Q: The target is a DUF5655 domain-containing protein from Amycolatopsis.

Target sequence: MHTAAALIKYMDDREHVARALAAVAAQHRANGDVKAARTVDRFAAWAFAQAVGISLMLGGIKATWTVRPDDPRSHGVTLPDGLFVPTRPHAKTAALVLNGTRVRRVRLHGSDSARYVSAVIWEAMQKLGSPAADHPDAVA

Starting minibinder: MSELRRRIEKFLQKQLKRLIELDNKLEEAIAKGDGDKADKLRAEIYEVFDILMKVYIIMRYNDEAR

A model of the two together, with the target as the first chain:
């Protein structure tokens, strides 16, 4: 059983780990270790996806993330109905993907805040529900 | 205190190097179609990553006043 306070702690911890690993990757890149940097960036994205997923769950959205390092979905969150959102710290944009097809693009502005990124995703989900072009239940 | 912090940082660097090495080996095993080796490497990568997360969290806790 998880309380909101416990989930916030888990989210904050994973966000911290993602920022730390992103800094390690940046150091590898600065040193010319491009492959090492790419590997560490992938693990930073893995930690960040967990933080974003927890933030979405705090907002009432069931989110999952993969634990397989070689899975192409390891760098994002999976939402209800199979919607997938790649996430990584400092990303400028992300695609929302359904059944292998990009259905929307969002701006993340280089944020490394799980709360900010999850809020952008939540708003985008509501717009996908818009009756005008996307989904009958929501407009945002 | 300085010696303990230095040991933790050295351990962290060792685990980061290990993680990178394991990821390289996983890539190789997948390319060769060695599914048994890939499965063992995935499990080991997950364990090393879990250790890394715990170490970073412990270091953060020790750096922050309560």
């Amino acid at each position: 059983m998880h309380t909101a306070a416990a989930l916030i702690k888990y989210m904050d911890d994973r966000e911290h780990v993602a920022r730390a690993l992103a800094a390690v990757a940046a150091q590898h890149r600065a040193n010319g270790d491009v492959k090492a940097a790419r590997t560490v960036d992938r693990f930073a994205a893995w930690a960040f996806a967990q933080a974003v997923g927890i933030s979405l769950m705090l907002g009432g959205i069931k989110a999952t993330w993969t634990v397989r390092p070689d899975d192409p979905r390891s760098h994002g969150v999976t939402l209800p109905d199979g919607l997938f959102v790649p996430t990584r710290p400092h990303a400028k944009t992300a695609a929302l993907v359904l059944n292998g097809t990009r259905v929307r693009r969002v701006r993340l502005h280089g944020s490394d805040s799980a709360r900010y990124v999850s809020a952008v995703i939540w708003e985008a989900m509501q717009k996908l529900g818009s009756p005008a072009a996307d989904h009958p239940d929501a407009v945002a | 205190m300085s010696e303990l912090r230095r040991r933790i940082e050295k351990f962290l660097q060792k685990q980061l190097k290990r993680l990178i090495e394991l990821d390289n080996k996983l890539e190789e095993a997948i390319a060769k179609g060695d599914g048994d080796k890939a499965d063992k490497l995935r499990a080991e990568i997950y364990e090393v990553f879990d250790i890394l997360m715990k170490v970073y969290i412990i270091m953060r806790y020790n750096d922050e006043a309560r």

A: Every structure and outcome here is a computed prediction, with no binding measurements behind it.

Q: Binder Phe49, in helix 2, packs against the target's Leu21, Phe43, Trp46 and Ala47. What does Phe49→Arg do?

A: The candidate ranks about the same, so the starting design remains the baseline. Arginine keeps only the target's Phe43 and Trp46, while binder Met53 also reaches Trp46. Arginine's long hydrocarbon stem may partly substitute for the ring.

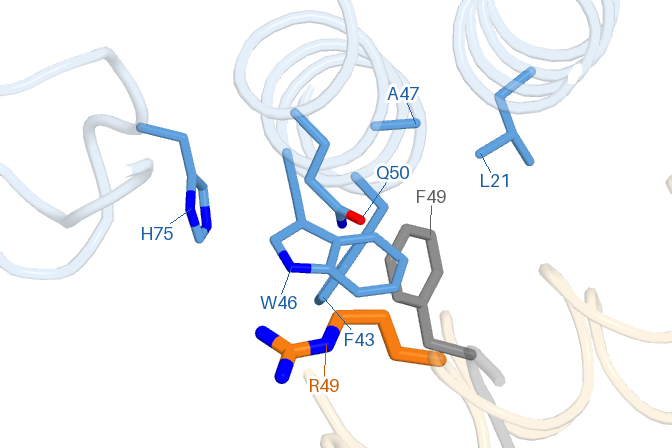
Phe49→Arg, with the old side chain gray, the new one orange, and target residues including Phe43 and Trp46 blue. These views use one predicted model apiece and draw its polar contacts as dashes; the text follows the consensus of the predictions, so the two can differ.

Q: Binder Leu19 touches the target's Phe43, Tyr46 its Trp46, and Tyr56 its Val17, Ala20 and Leu21. What about Leu19→Trp, Tyr46→Trp and Tyr56→Val together?

A: A large predicted loss, with no reliable placement of the binder. Added bulk may crowd one area while valine leaves a gap in another, but the effects cannot be separated.

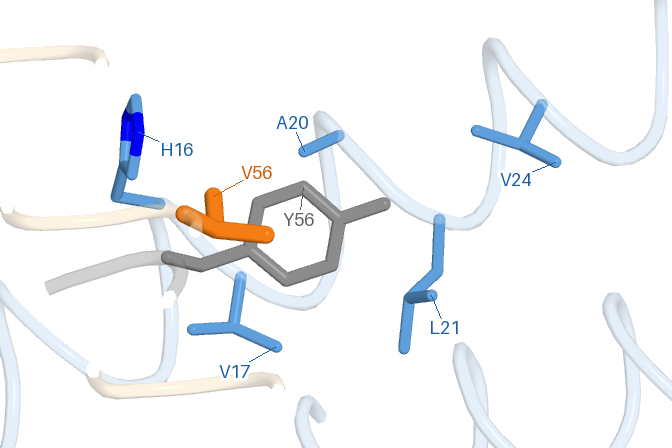
Tyr56→Val beside the target's Val17, Ala20 and Leu21.

Q: Binder Met53 rests on the target's Val17. How does Met53→Arg fare?

A: Predicted affinity is essentially unchanged. Arginine keeps Val17 and adds packing against the target's Arg14, a benefit that their like charges may cancel.

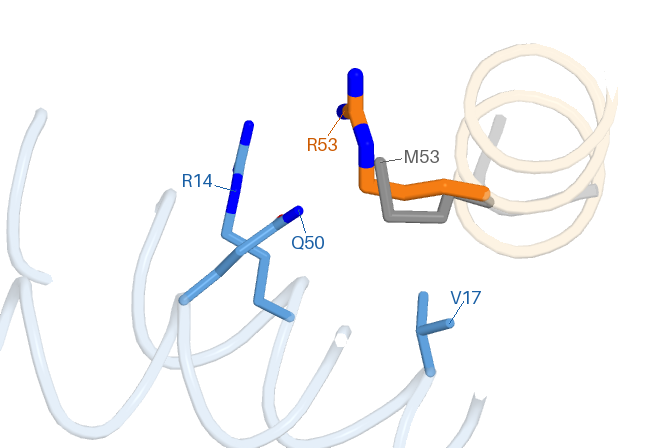
Met53→Arg near the target's Arg14, Val17 and Gln50.

Q: Binder Arg42, in helix 2, has no consistent target contact. And Arg42→Trp?

A: It ranks worse. Tryptophan reaches the target's Trp46, Val67, Pro72 and His75, so the drop comes despite added contacts, which do not explain it.

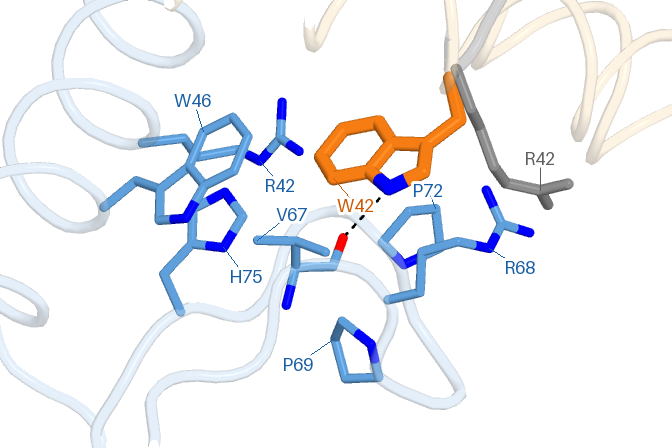
Arg42→Trp with the target's Trp46, Val67, Pro72 and His75.

Q: Binder Leu19 touches the target's Phe43, Met53 its Val17, and Asp50 nothing consistently. What comes of Leu19→Gly, Asp50→Ser and Met53→Arg?

A: This candidate is predicted to bind more tightly and becomes the baseline. Gly19 only grazes the target's Thr39 and Phe43, and Ser50 makes no lasting contact. Arg53 packs against the target's Arg14 and Val17 and now hydrogen-bonds to its Gln50. Binder Ile20 and Ile45 gain the target's Thr39 and Trp46, respectively. Since Met53→Arg alone is neutral, the other replacements probably matter, perhaps by letting the helices settle differently.

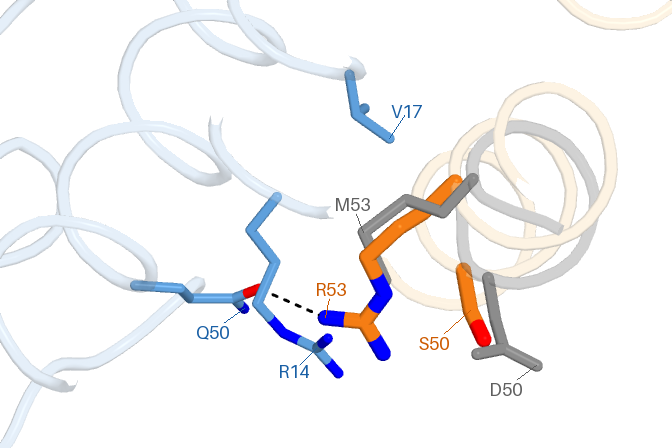
Met53→Arg and Asp50→Ser with the target's Arg14, Val17 and Gln50.

Q: Binder Leu26 has no regular contact, Phe49 meets the target's Phe43, Trp46 and Ala47, and Arg53 its Arg14, Val17 and Gln50. What about Leu26→Phe, Phe49→Tyr and Arg53→Lys?

A: The ranking holds level. Phe26 reaches the target's Pro72 and Arg73, and Tyr49 hydrogen-bonds to its Gln50 and Ala47 backbone. Lys53 loses the Gln50 bond and Arg14 packing, and helix 1 sheds some contacts, so gains and losses may balance.

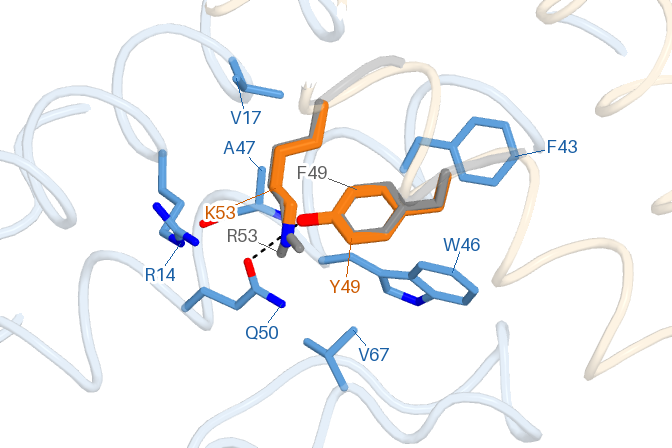
Phe49→Tyr and Arg53→Lys near the target's Val17, Ala47 and Gln50.

Q: Binder Arg60 forms a salt bridge with the target's Asp13, packs on His16 and hydrogen-bonds to the Asp12 backbone. What does Arg60→Lys change?

A: Predicted affinity stays about the same. Lysine keeps the salt bridge and packing, suggesting that the lost backbone bond is dispensable.

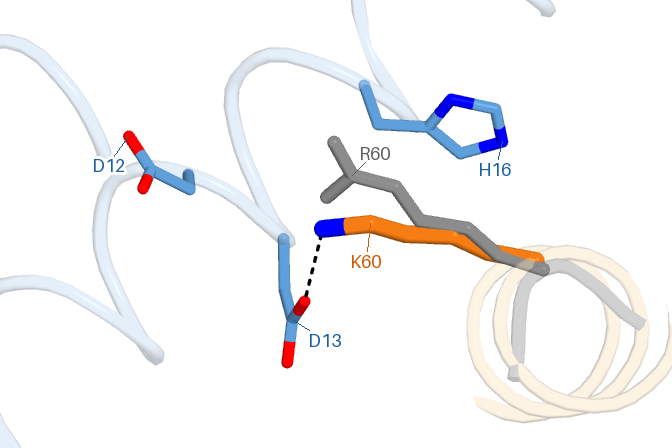
Arg60→Lys with the target's Asp12, Asp13 and His16.

Q: Binder Ile20 sits against the target's Ala36, Thr39 and Val40, Glu27 pairs with its Lys35 and Arg38, and Arg53 meets its Arg14, Val17 and Gln50. How do Ile20→Phe, Glu27→Lys and Arg53→Glu fare?

A: They rank far worse, and the binder's position becomes uncertain. The ring may be too bulky, and Lys27 would face positive charges, though no single cause is isolated.

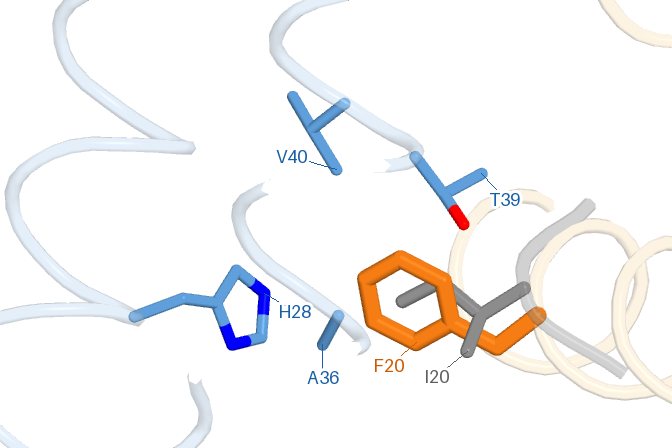
Ile20→Phe laid onto the baseline pose, near the target's Ala36, Thr39 and Val40.

Q: Binder Leu16 touches the target's Val24, Asn24 its Lys35, and Leu52 its Phe43. What follows from Leu16→Ile, Asn24→Ile and Leu52→Glu?

A: Predicted affinity decreases sharply, with no dependable pose. Burying glutamate against a hydrophobic ring is one plausible cause, but either isoleucine could contribute.

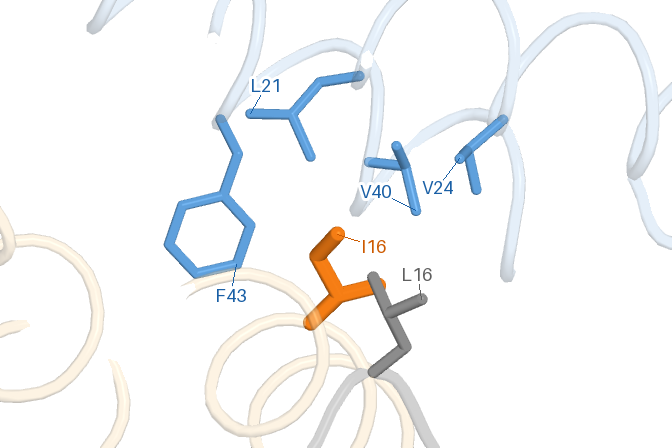
Leu16→Ile beside the target's Leu21, Val24, Val40 and Phe43.

Q: Binder Arg42 still lacks a steady partner. What about Arg42→Lys?

A: It ranks level with the baseline, although lysine touches the target's Pro69 and forms a salt bridge with Asp70. An exposed bridge may add little, and this position seems to tolerate a flexible, positive side chain better than tryptophan.

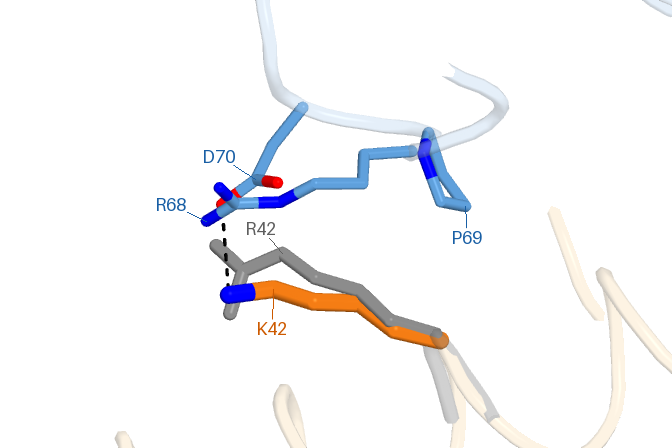
Arg42→Lys by the target's Arg68, Pro69 and Asp70.

Q: Binder Leu16 contacts the target's Val24, Arg53 its Arg14, Val17 and Gln50, and Arg60 its Asp12, Asp13 and His16. What do Leu16→Lys, Arg53→Phe and Arg60→Glu do?

A: The combination is expected to reduce affinity greatly, and no convincing pose emerges. Glu60 could repel the aspartates and Lys16 brings charge to a hydrophobic contact, but neither is tested alone.

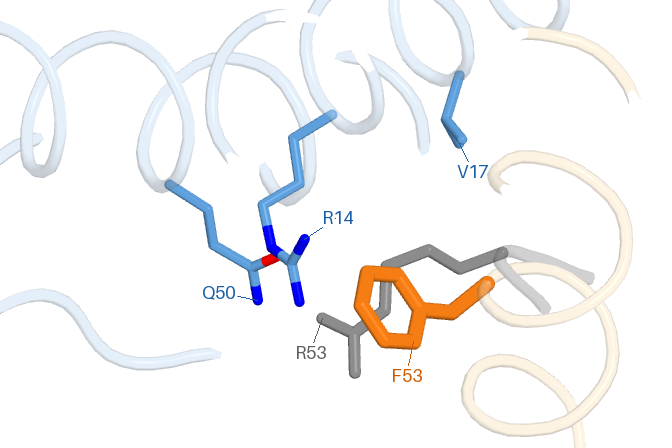
Arg53→Phe laid onto the baseline pose, with the target's Arg14, Val17 and Gln50.

Q: Binder Asp23, in helix 1, hydrogen-bonds to the target's Thr39 and forms a salt bridge with its Arg42. And Asp23→Thr?

A: The candidate is predicted to bind more weakly. Threonine still packs against Thr39 but loses both polar interactions, which likely need the carboxylate.

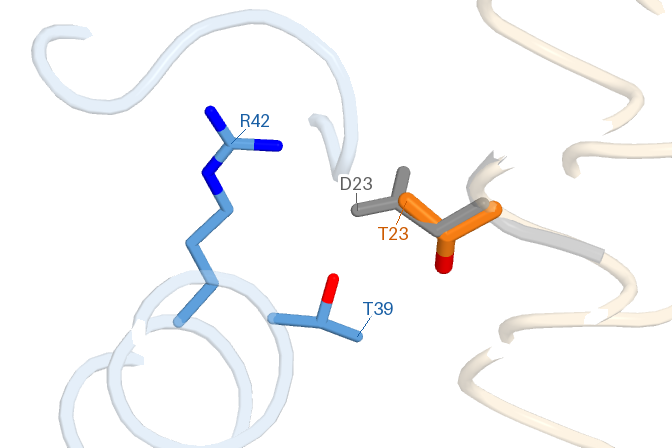
Asp23→Thr facing the target's Thr39 and Arg42.

Q: Binder Ile45, in helix 2, packs against the target's Phe43 and Trp46. How does Ile45→Trp fare?

A: It is a predicted gain and becomes the baseline. Tryptophan keeps both partners and adds the target's Arg42 and His75, its broad ring probably covering surface that isoleucine cannot reach. Binder Tyr46 also gains a hydrogen bond to His75, and Val48 meets Phe43, though helix 1 loses contact with the target's Val24 and Lys35.

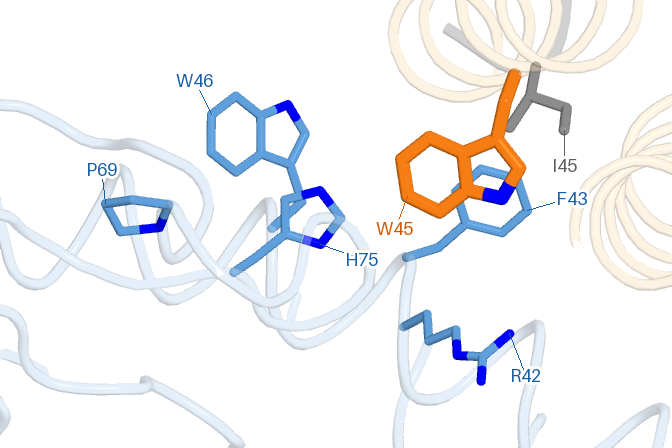
Ile45→Trp among the target's Arg42, Phe43, Trp46 and His75.

Q: Binder Tyr56 lies against the target's Val17, Ala20 and Leu21. What does Tyr56→Trp do?

A: Predicted affinity decreases. Tryptophan trades the target's Val17 for Val24, and the binder's hydrogen bonds from Tyr46 and Arg53 disappear. Despite new contacts elsewhere, the larger ring may nudge helix 2 out of its fit.

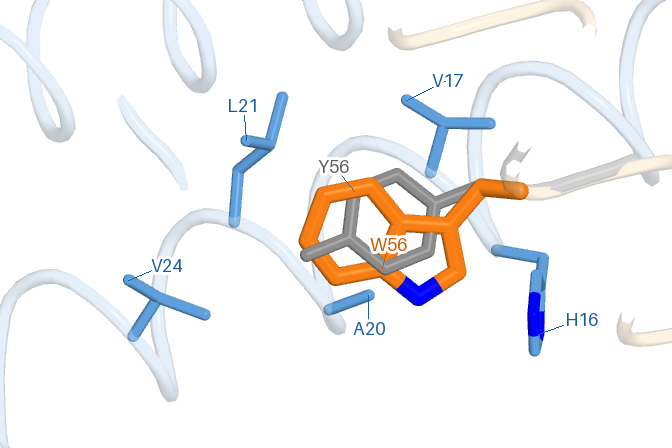
Tyr56→Trp with the target's Val17, Ala20, Leu21 and Val24.

Q: Binder Gln15 has no stable contact, Trp45 covers the target's Arg42, Phe43, Trp46 and His75, and Arg60 meets its Asp12, Asp13 and His16. What about Gln15→Leu, Trp45→Ile and Arg60→Lys?

A: The candidate ranks worse. Leu15 finds no partner, and Lys60 keeps the salt bridge. Ile45 gains the target's Pro69 but loses Arg42 and His75, and binder Tyr46 loses its hydrogen bond. Given the earlier single replacements, removing tryptophan is the likeliest cause.

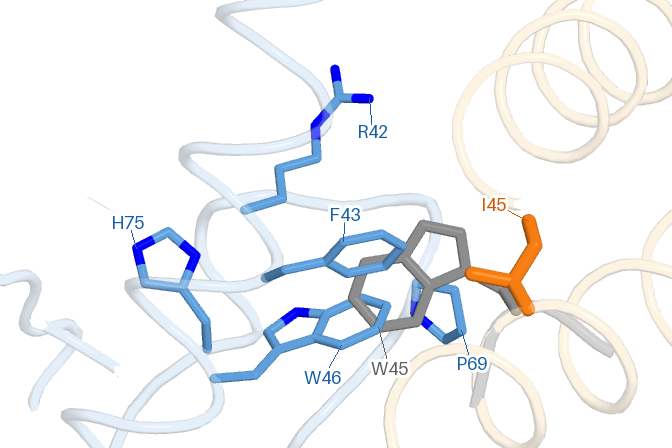
Trp45→Ile near the target's Phe43, Trp46, Pro69 and His75.

Q: Binder Glu27 now pairs with the target's Arg42 and Arg73, Phe49 meets its Phe43, Trp46, Ala47 and Gln50, and Arg60 bridges to its Asp13. What comes of Glu27→Gln, Phe49→Met and Arg60→Leu?

A: A large predicted loss, with the binder placed differently. Gln27 meets the target's Trp65, Met49 its Val17 and Trp46, and Leu60 its Gln27 and His28. Removing salt bridges at both ends of the interface may unseat the binder.

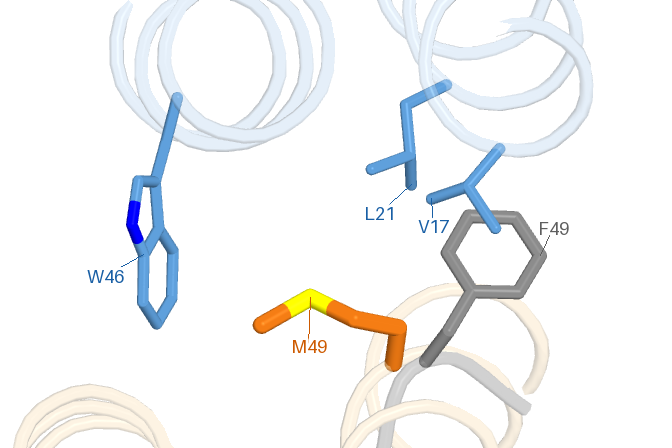
Phe49→Met in superimposed designs, with the target's Val17, Leu21 and Trp46.

Q: Binder Glu27 and Arg60 hold those same salt bridges, and Tyr46 packs on the target's Trp46 and hydrogen-bonds to His75. How about Glu27→Tyr, Tyr46→Phe and Arg60→Lys?

A: It ranks far worse and adopts another pose. Tyr27 meets the target's Arg14, Val17 and Leu21, Phe46 its Trp46, Trp65 and Val67, and Lys60 its Gly60. Arg60→Lys alone is tolerated on an earlier baseline, so the lost charge at 27 or hydroxyl at 46 is more suspect.

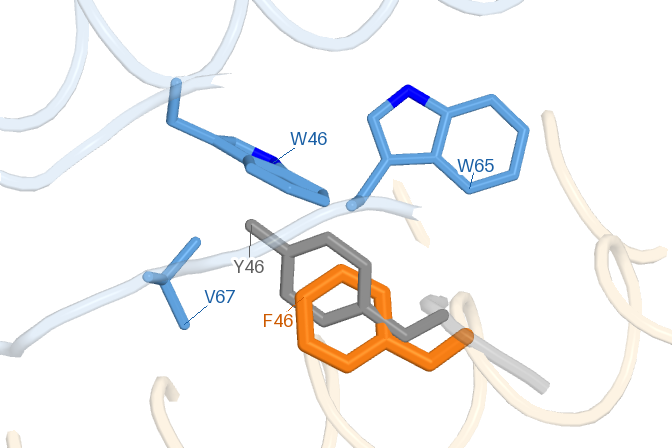
Tyr46→Phe in superimposed designs, with the target's Trp46, Trp65 and Val67.

Q: Which design ranks highest overall?

A: The one carrying Leu19→Gly, Ile45→Trp, Asp50→Ser and Met53→Arg. It ranks better than the start, with a confidently predicted interface.

Its sequence: MSELRRRIEKFLQKQLKRGIELDNKLEEAIAKGDGDKADKLRAEWYEVFSILRKVYIIMRYNDEAR

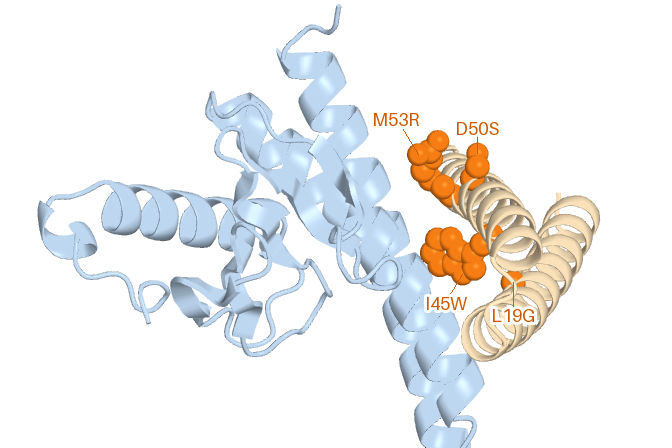
The whole complex, with the target pale blue, the binder pale orange and side chains differing from the start as orange spheres.

Q: What does this target want from a binder?

A: The predictions favor broad hydrophobic cover of the target's Phe43 and Trp46. Tryptophan at binder position 45 has the clearest support, joined by Tyr46, Val48, Phe49 and Leu52, although position 49 also tolerates arginine. Tyrosine at binder position 56 suits the target's Val17, Ala20 and Leu21, while binder Ile20 covers its Ala36, Thr39 and Val40.

Around this core, they favor complementary charges: binder Asp23 facing the target's Thr39 and Arg42, probably Glu27 facing its Arg42 and Arg73, and arginine or lysine at binder position 60 facing its Asp13. Binder Gly19, Ser50 and Arg53 are supported only as a group.

They disfavor tryptophan at binder positions 42 and 56 and threonine at 23. Combined replacements also suggest avoiding charges at 16 or 52 and the loss of the salt bridges at 27 and 60. Extra contacts alone do not ensure a predicted gain.